# Editing a minibinder against a transcriptional regulator

The target is a transcriptional regulator, possibly just one domain of it.

Target sequence: MTTIPDHAHPADPVPNAAPRGYAGHKDDHLSRLHKVEGQVRGITRMVGEDRYCIDVLTQISAVTHALQEVALGLLDDHVRHCVHGAVRADEAEGDAKLDELTLALRRTLRL

Starting minibinder: PPHPTDEESLEEFERENRRNNERNVRLFAEVAEELKEIARELEEEGGEDKKHIAKRLEIIAELLEELARRLL

Modelled complex:
Amino acid sequence: MTTIPDHAHPADPVPNAAPRGYAGHKDDHLSRLHKVEGQVRGITRMVGEDRYCIDVLTQISAVTHALQEVALGLLDDHVRHCVHGAVRADEAEGDAKLDELTLALRRTLRL
Amino acid sequence: PPHPTDEESLEEFERENRRNNERNVRLFAEVAEELKEIARELEEEGGEDKKHIAKRLEIIAELLEELARRLL
């Protein structure tokens, strides 16, 4: 048995709101993460070169922001998916989906 | 001189950090507003299960607003 594809478009996917909506959506997340990988390697070099610590911290802040934007995009995708599923499901299944989302958000808030 | 002083570098770091925090707060708030709009639409459609879901979405939107204040 061959591997399961990671990509969620096995055939010609139908664009949602734009010509490359879903594919561009996922690819955008991956592109940002690949850029973050490069930025982290750059920070490693700066530390190895004994660069001024505040300049390093500024780059770390930029990477943190980039990761937060990816996290927000993934959260938005997940919230829309959960809400859409909950609206279509029966009451018990809908509640379970929203319970899961609520729990995830409370854990992020450390409640 | 093209390189800022140590003090200028720290001020620039703090300013960039504040700007990034403000941007993240706006992004979280936008998701919360979207959930509130969906909740309003569900209440307009009627039905007790849809009203229940709408109330759940308002609670989730409040959690997202709290996240926006705390910054992920």

All structures and binding effects here are predictions from modelled interfaces, not measurements.

## Step 1: Ile53Leu

Ile53, in the binder's second helix, only grazes the target's Ala86, Val87 and Leu98. With leucine there, the design is more likely to bind, by the model, and the edit is kept. Leu53 rests against target Val87, Gly94 and Asp95. Leucine branches farther from the backbone, which probably lets it fill this spot better.

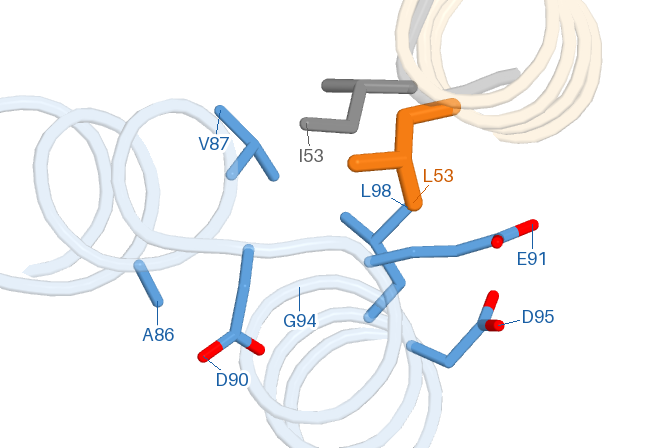
Ile53Leu near target Val87, Gly94, Asp95 and Leu98, with the old side chain gray, the new one orange and target residues blue. These views use one predicted model apiece and draw its polar contacts as dashes; some don't hold up in repeat predictions, and the text doesn't count them.

## Step 2: Glu11Arg and Leu53Ile

Glu11, in the binder's first helix, has no steady partner, while Leu53 meets target Val87, Gly94 and Asp95. The model rates this pair less likely to bind than the best design so far, so it is dropped. Arg11 finds no partner either, and Ile53 merely brushes target Ala86 and Leu98. Lost packing would agree with step 1, though Arg11 may contribute.

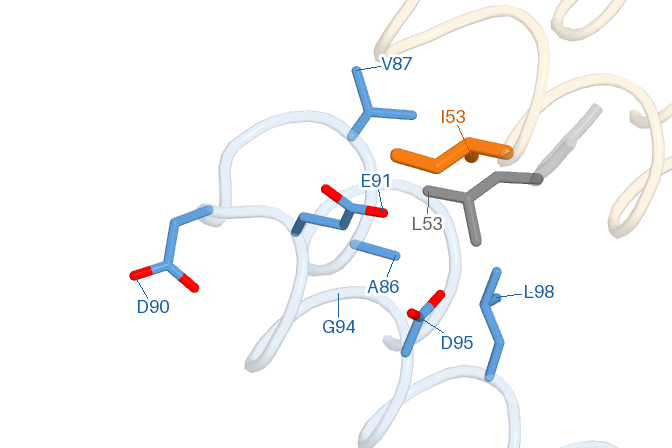
Leu53Ile near target Ala86, Val87, Gly94, Asp95 and Leu98.

## Step 3: Leu57Phe

The binder's Leu57, in the second helix, lies against target Leu98. Phenylalanine makes binding less likely in the model, and leucine stays. The ring reaches target Val83, Ala86 and Val87 as well, but the binder's Ser9 and Asn21 lose hydrogen bonds. The extra bulk may shift the helices out of their best fit.

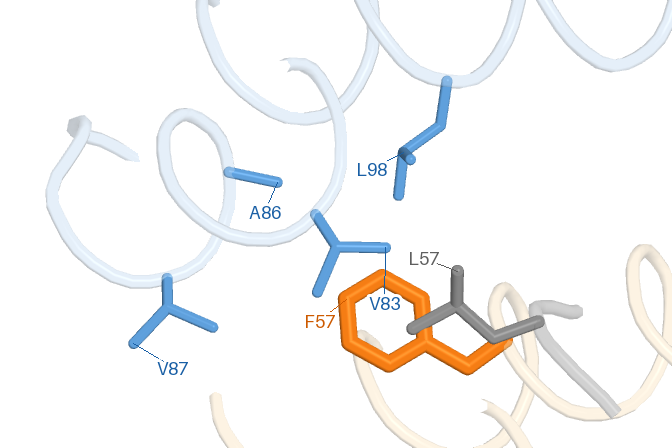
Leu57Phe with target Val83, Ala86, Val87 and Leu98.

## Step 4: Leu27His and Phe28Tyr

Midway along the binder's first helix, Leu27 contacts target Glu69 and Leu72, and Phe28 contacts target Leu72 and Leu109. Together the edits lower the predicted likelihood of binding, and neither is kept. His27 hardly reaches target Leu72 and Asp76, while Tyr28 meets target Leu72 and Leu75. Added polarity may suit this leucine-rich patch poorly, but either edit could be responsible.

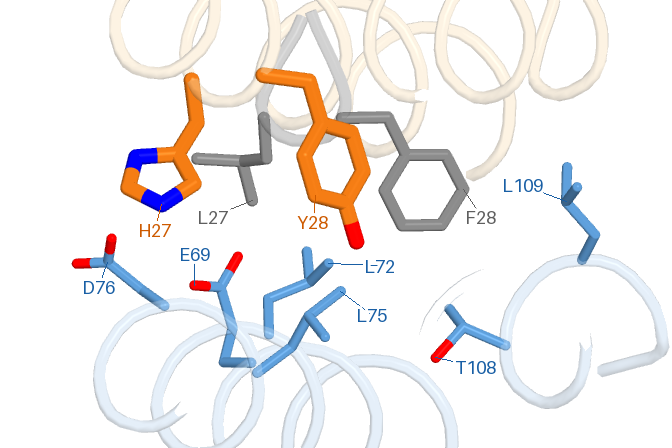
Leu27His and Phe28Tyr near target Glu69, Leu72, Leu75, Asp76 and Leu109.

## Step 5: Arg56Lys

Arg56, in the binder's second helix, forms salt bridges with target Asp95 and Asp99, hydrogen-bonds to that Asp95's backbone and leans on target Leu98. By the model, the lysine version is less likely to bind, so arginine remains. Lys56 retains the salt bridges and the leucine contact but loses the backbone bond. Charge alone seems insufficient: arginine's broad tip can donate hydrogen bonds in more directions.

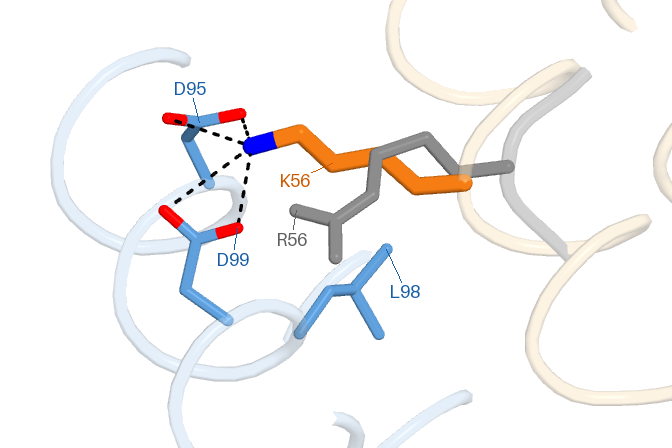
Arg56Lys with target Asp95, Leu98 and Asp99.

## Step 6: Asn20Arg and Glu30Lys

In the binder's first helix, Asn20 touches target His65, and Glu30 has no lasting contact. Binding becomes more likely, by the model, and both edits go forward. Arg20 lies against target Ala62 and His65. Lys30 forms a salt bridge with target Asp76, although it also approaches the like-charged target Arg80. The bridge is a plausible source of the gain, but the edits are not tested separately.

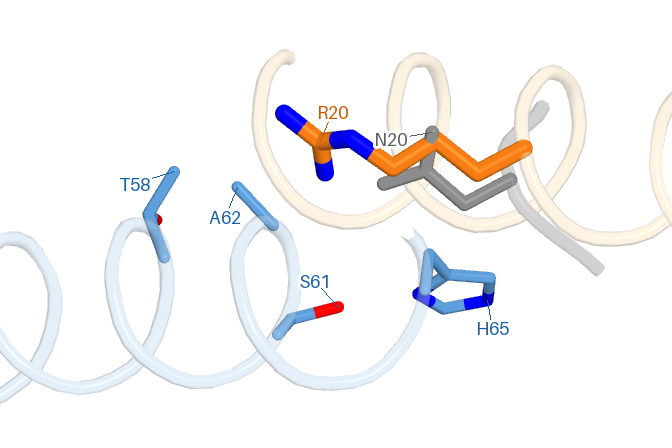
Asn20Arg with target Thr58, Ser61, Ala62 and His65.

## Step 7: Glu34His

One turn on, the binder's Glu34 pairs with target Arg80 but sits close to the negatively charged target Asp76. Histidine gives a design the model finds more likely to bind, now the best design so far. His34 hydrogen-bonds to Asp76 and packs against Arg80. Turning a repulsion into a hydrogen bond apparently outweighs losing the salt bridge.

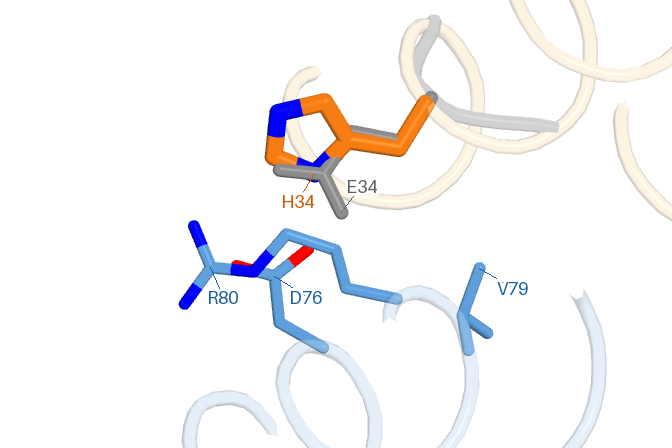
Glu34His with target Asp76, Val79 and Arg80.

## Step 8: His34Gln

The binder's His34 bonds to target Asp76 and rests on target Arg80. With glutamine, the design is predicted to be less likely to bind, and histidine is retained. Gln34 touches target Val79 and Arg80 but does not bond to Asp76, and the binder's Lys30 loses its salt bridge too. This suggests that engaging Asp76 matters, beyond simply removing a nearby negative charge.

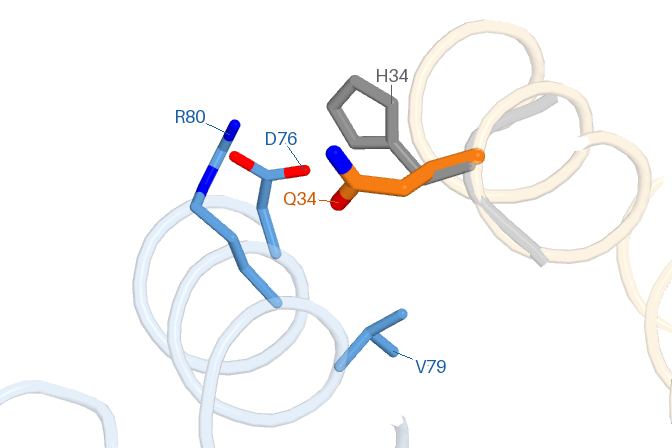
His34Gln with target Asp76, Val79 and Arg80.

## Step 9: Lys30Tyr and Ile38Thr

The binder's Lys30 pairs with target Asp76, and Ile38, farther along the first helix, meets target His84. The model judges this variant far less likely to bind, and it is discarded. Tyr30 hydrogen-bonds to target Arg80, Thr38 touches target Val83, and the binder's His34 lets go of Asp76. Abandoning that aspartate and shrinking a hydrophobic side chain could each be costly.

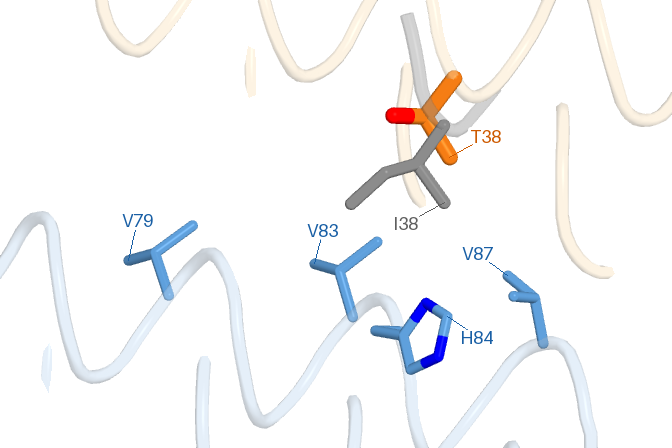
Ile38Thr with target Val79, Val83, His84 and Val87.

## Step 10: Leu64Met

Leu64, in the binder's second helix, sits against target Leu105. Methionine leaves the design about as likely to bind, by the model, and is not adopted. Met64 makes the same contact, so either hydrophobic side chain seems adequate.

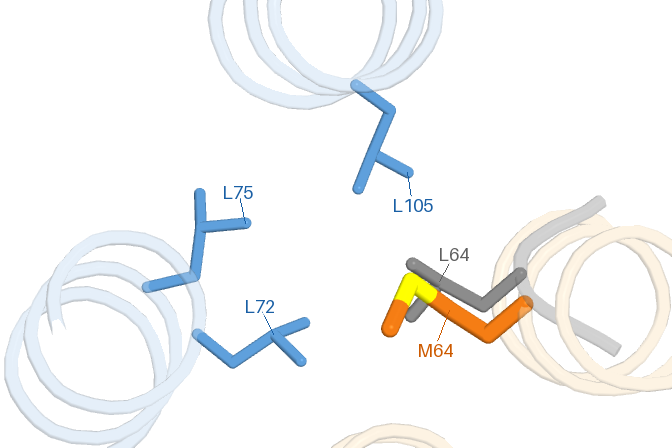
Leu64Met with target Leu72, Leu75 and Leu105.

## Step 11: Leu27Val and Arg56Trp

The binder's Leu27 covers target Glu69 and Leu72, while Arg56 engages target Asp95, Leu98 and Asp99. This combination is far less likely to bind, by the model, and is set aside. The variant cannot be placed reliably, so its contacts are unknown. Valine is shorter and less suited to helices, and tryptophan cannot form salt bridges; either change might be to blame.

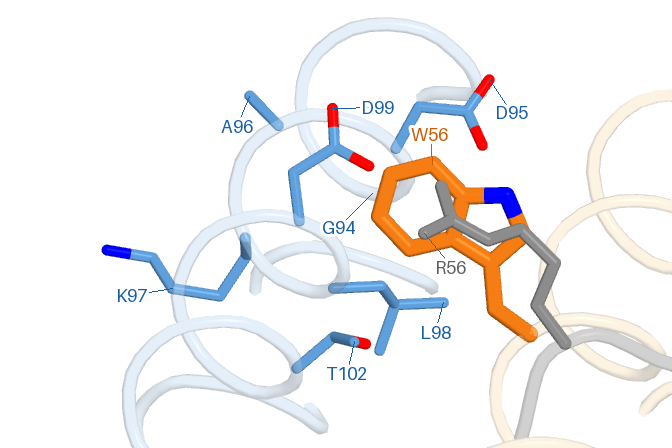
Arg56Trp, laid onto the earlier design's pose, near target Asp95, Leu98 and Asp99.

## Step 12: Asn24Leu

Asn24, in the binder's first helix, hydrogen-bonds to target Gln68. Leucine raises the modelled likelihood of binding and joins the best design so far. Leu24 gives up the bond and settles against target His65, Gln68 and Glu69. Even polar residues offer carbon surfaces to pack on, and leucine's stronger preference for helices may also help.

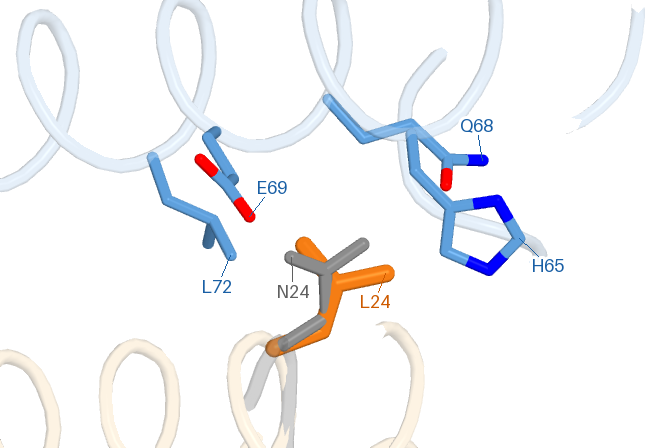
Asn24Leu with target His65, Gln68, Glu69 and Leu72.

## Step 13: Arg20Gly

The binder's Arg20 lies against target Ala62 and His65. Without this side chain, the design is more likely to bind, by the model, so glycine is carried forward. Gly20 only skims target His65 and Glu69. However, the binder's Glu16 now packs against target Thr58 and Ala62, and its Asn21 gains a backbone hydrogen bond with His65, while its Asn17 loses a bond to target Ser61. Removing bulk may let the helix sit closer, offsetting glycine's usual cost to helix stability.

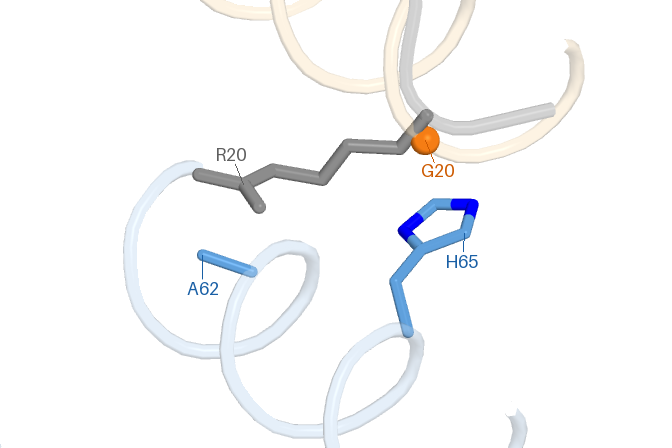
Arg20Gly with target Ala62 and His65.

## Step 14: Leu10Ala

Early in the binder's first helix, Leu10 touches target Ile54. The model sees essentially no change in the likelihood of binding with alanine, and leucine stays. Ala10 scarcely reaches Ile54, suggesting that this outlying contact contributes little.

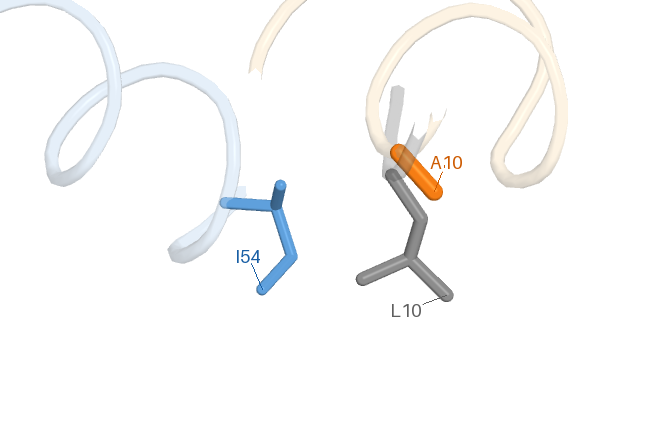
Leu10Ala with target Ile54.

## Step 15: Glu16Val

The binder's Glu16 rests on target Thr58 and Ala62 and hydrogen-bonds to the latter's backbone. The valine version is about equally likely to bind in the model, and is not taken up. Val16 preserves the packing without the bond, which therefore looks dispensable.

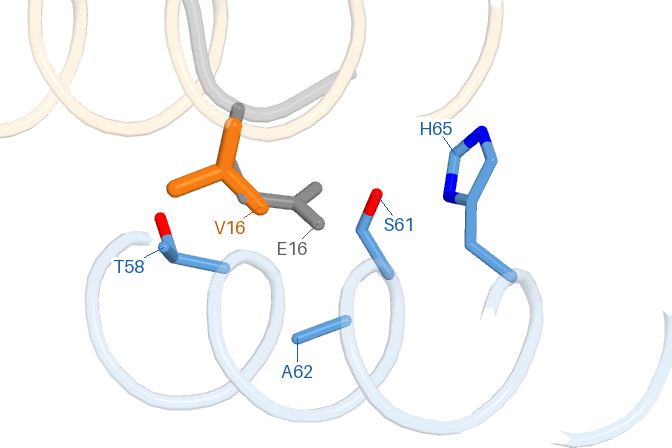
Glu16Val with target Thr58, Ser61, Ala62 and His65.

## Step 16: Val31Ile

Val31, in the binder's first helix, contacts target Leu75 and Asp76. Isoleucine makes no clear difference to predicted binding, so valine remains. Ile31 meets target Leu72 and Asp76, apparently trading one leucine contact for a comparable one.

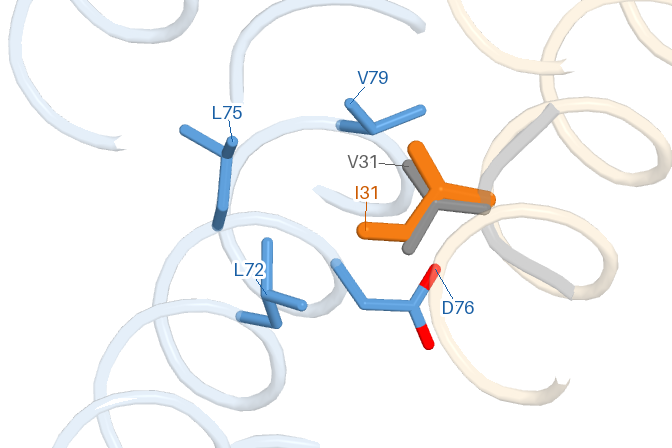
Val31Ile with target Leu72, Leu75, Asp76 and Val79.

## Step 17: Asp6Pro

At the start of the binder's first helix, Asp6 touches and hydrogen-bonds to Tyr52 in a target loop. With proline, binding is about as likely as before, by the model, and the edit is left out. Pro6 still touches the tyrosine but loses the bond. Proline is often tolerated in a helix's first turn, which may explain the small effect.

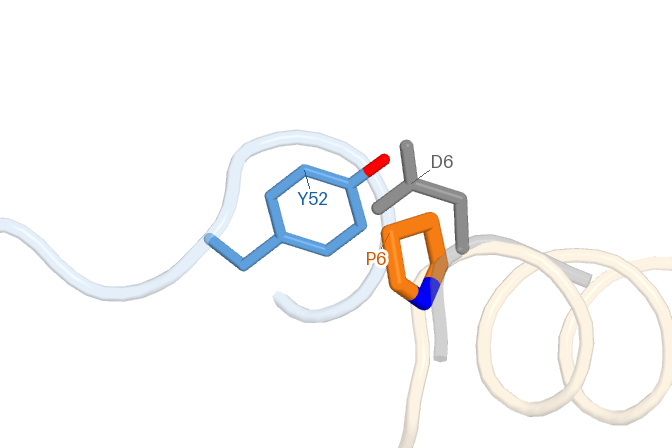
Asp6Pro with target Tyr52.

## Step 18: Ala29Leu and Val31Ile

In the binder's first helix, Ala29 has no consistent target contact, while Val31 meets target Leu75 and Asp76. The modelled likelihood of binding holds roughly level, and neither edit is kept. Leu29 also finds no partner, and Ile31 repeats its contacts from step 16. Since Val31Ile alone changes little, Ala29Leu appears neutral too.

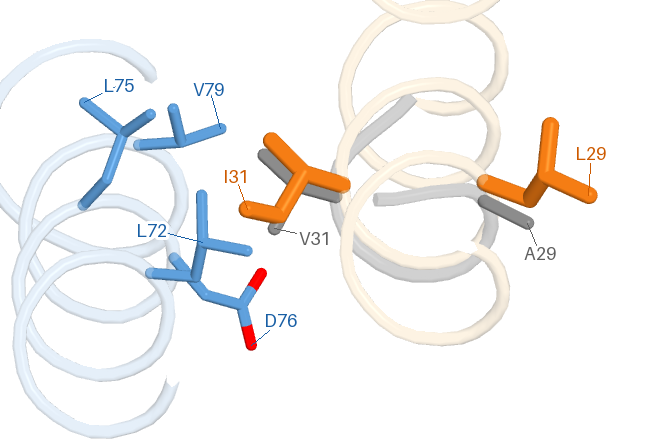
Ala29Leu and Val31Ile, shown with target Leu72, Leu75, Asp76 and Val79.

## Step 19: Phe28Leu

The binder's Phe28 lies against target Leu72. Leucine leaves the design neither clearly more nor less likely to bind, by the model, so phenylalanine stays. Leu28 keeps the contact, suggesting that a hydrophobic side chain suffices without an aromatic ring.

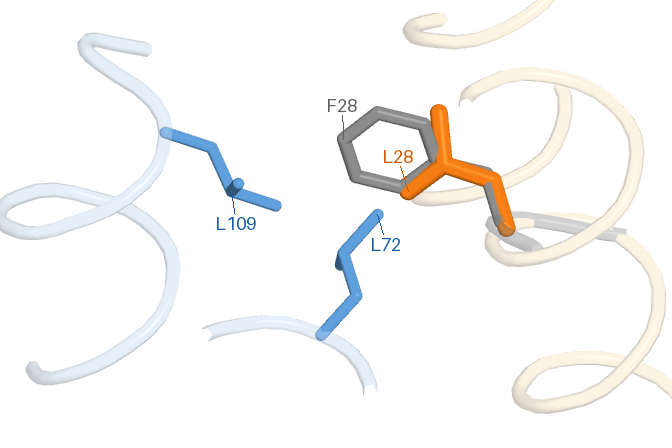
Phe28Leu with target Leu72 and Leu109.

## The final design and what this target wants

The best design overall comes from step 13 and carries Asn20Gly, Asn24Leu, Glu30Lys, Glu34His and Ile53Leu. By the model, it is far more likely to bind than the starting design, and its interface is predicted with confidence.

Final sequence: PPHPTDEESLEEFERENRRGNERLVRLFAKVAEHLKEIARELEEEGGEDKKHLAKRLEIIAELLEELARRLL

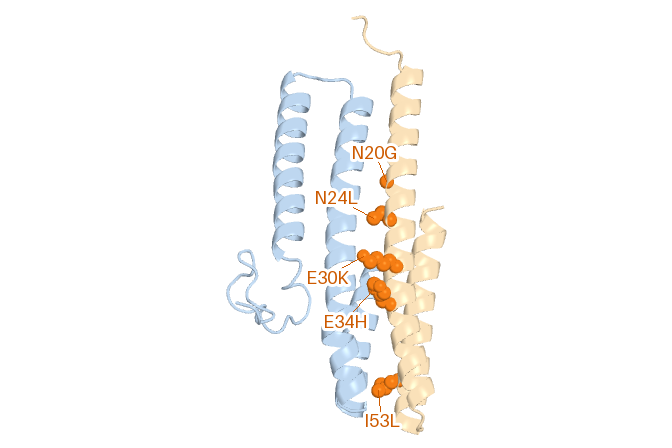
The final complex, with the target pale blue, the binder pale orange and side chains that differ from the start as orange spheres.

The predictions favor well-fitted hydrophobic side chains along both binder helices. Leu53 suits the surface around target Val87 and Gly94, Leu57 suits target Leu98, and Leu24 suits target His65, Gln68 and Glu69. Nearby, glycine does better than arginine at binder position 20. Leu27 and Ile38 look worth preserving, although they are changed only in pairs of edits.

They also favor specific partners for the target's aspartates: Arg56 for target Asp95 and Asp99, and His34 for target Asp76, probably helped by Lys30. Binder positions 6, 10, 16, 28, 29, 31 and 64 tolerate the replacements tried, without clear gain.

The predictions argue against a negative charge beside target Asp76, glutamine at binder position 34, isoleucine at 53, lysine at 56 and phenylalanine at 57. Fit appears to count for more than size, since a larger side chain can touch more of this target and still leave the design less likely to bind in the model.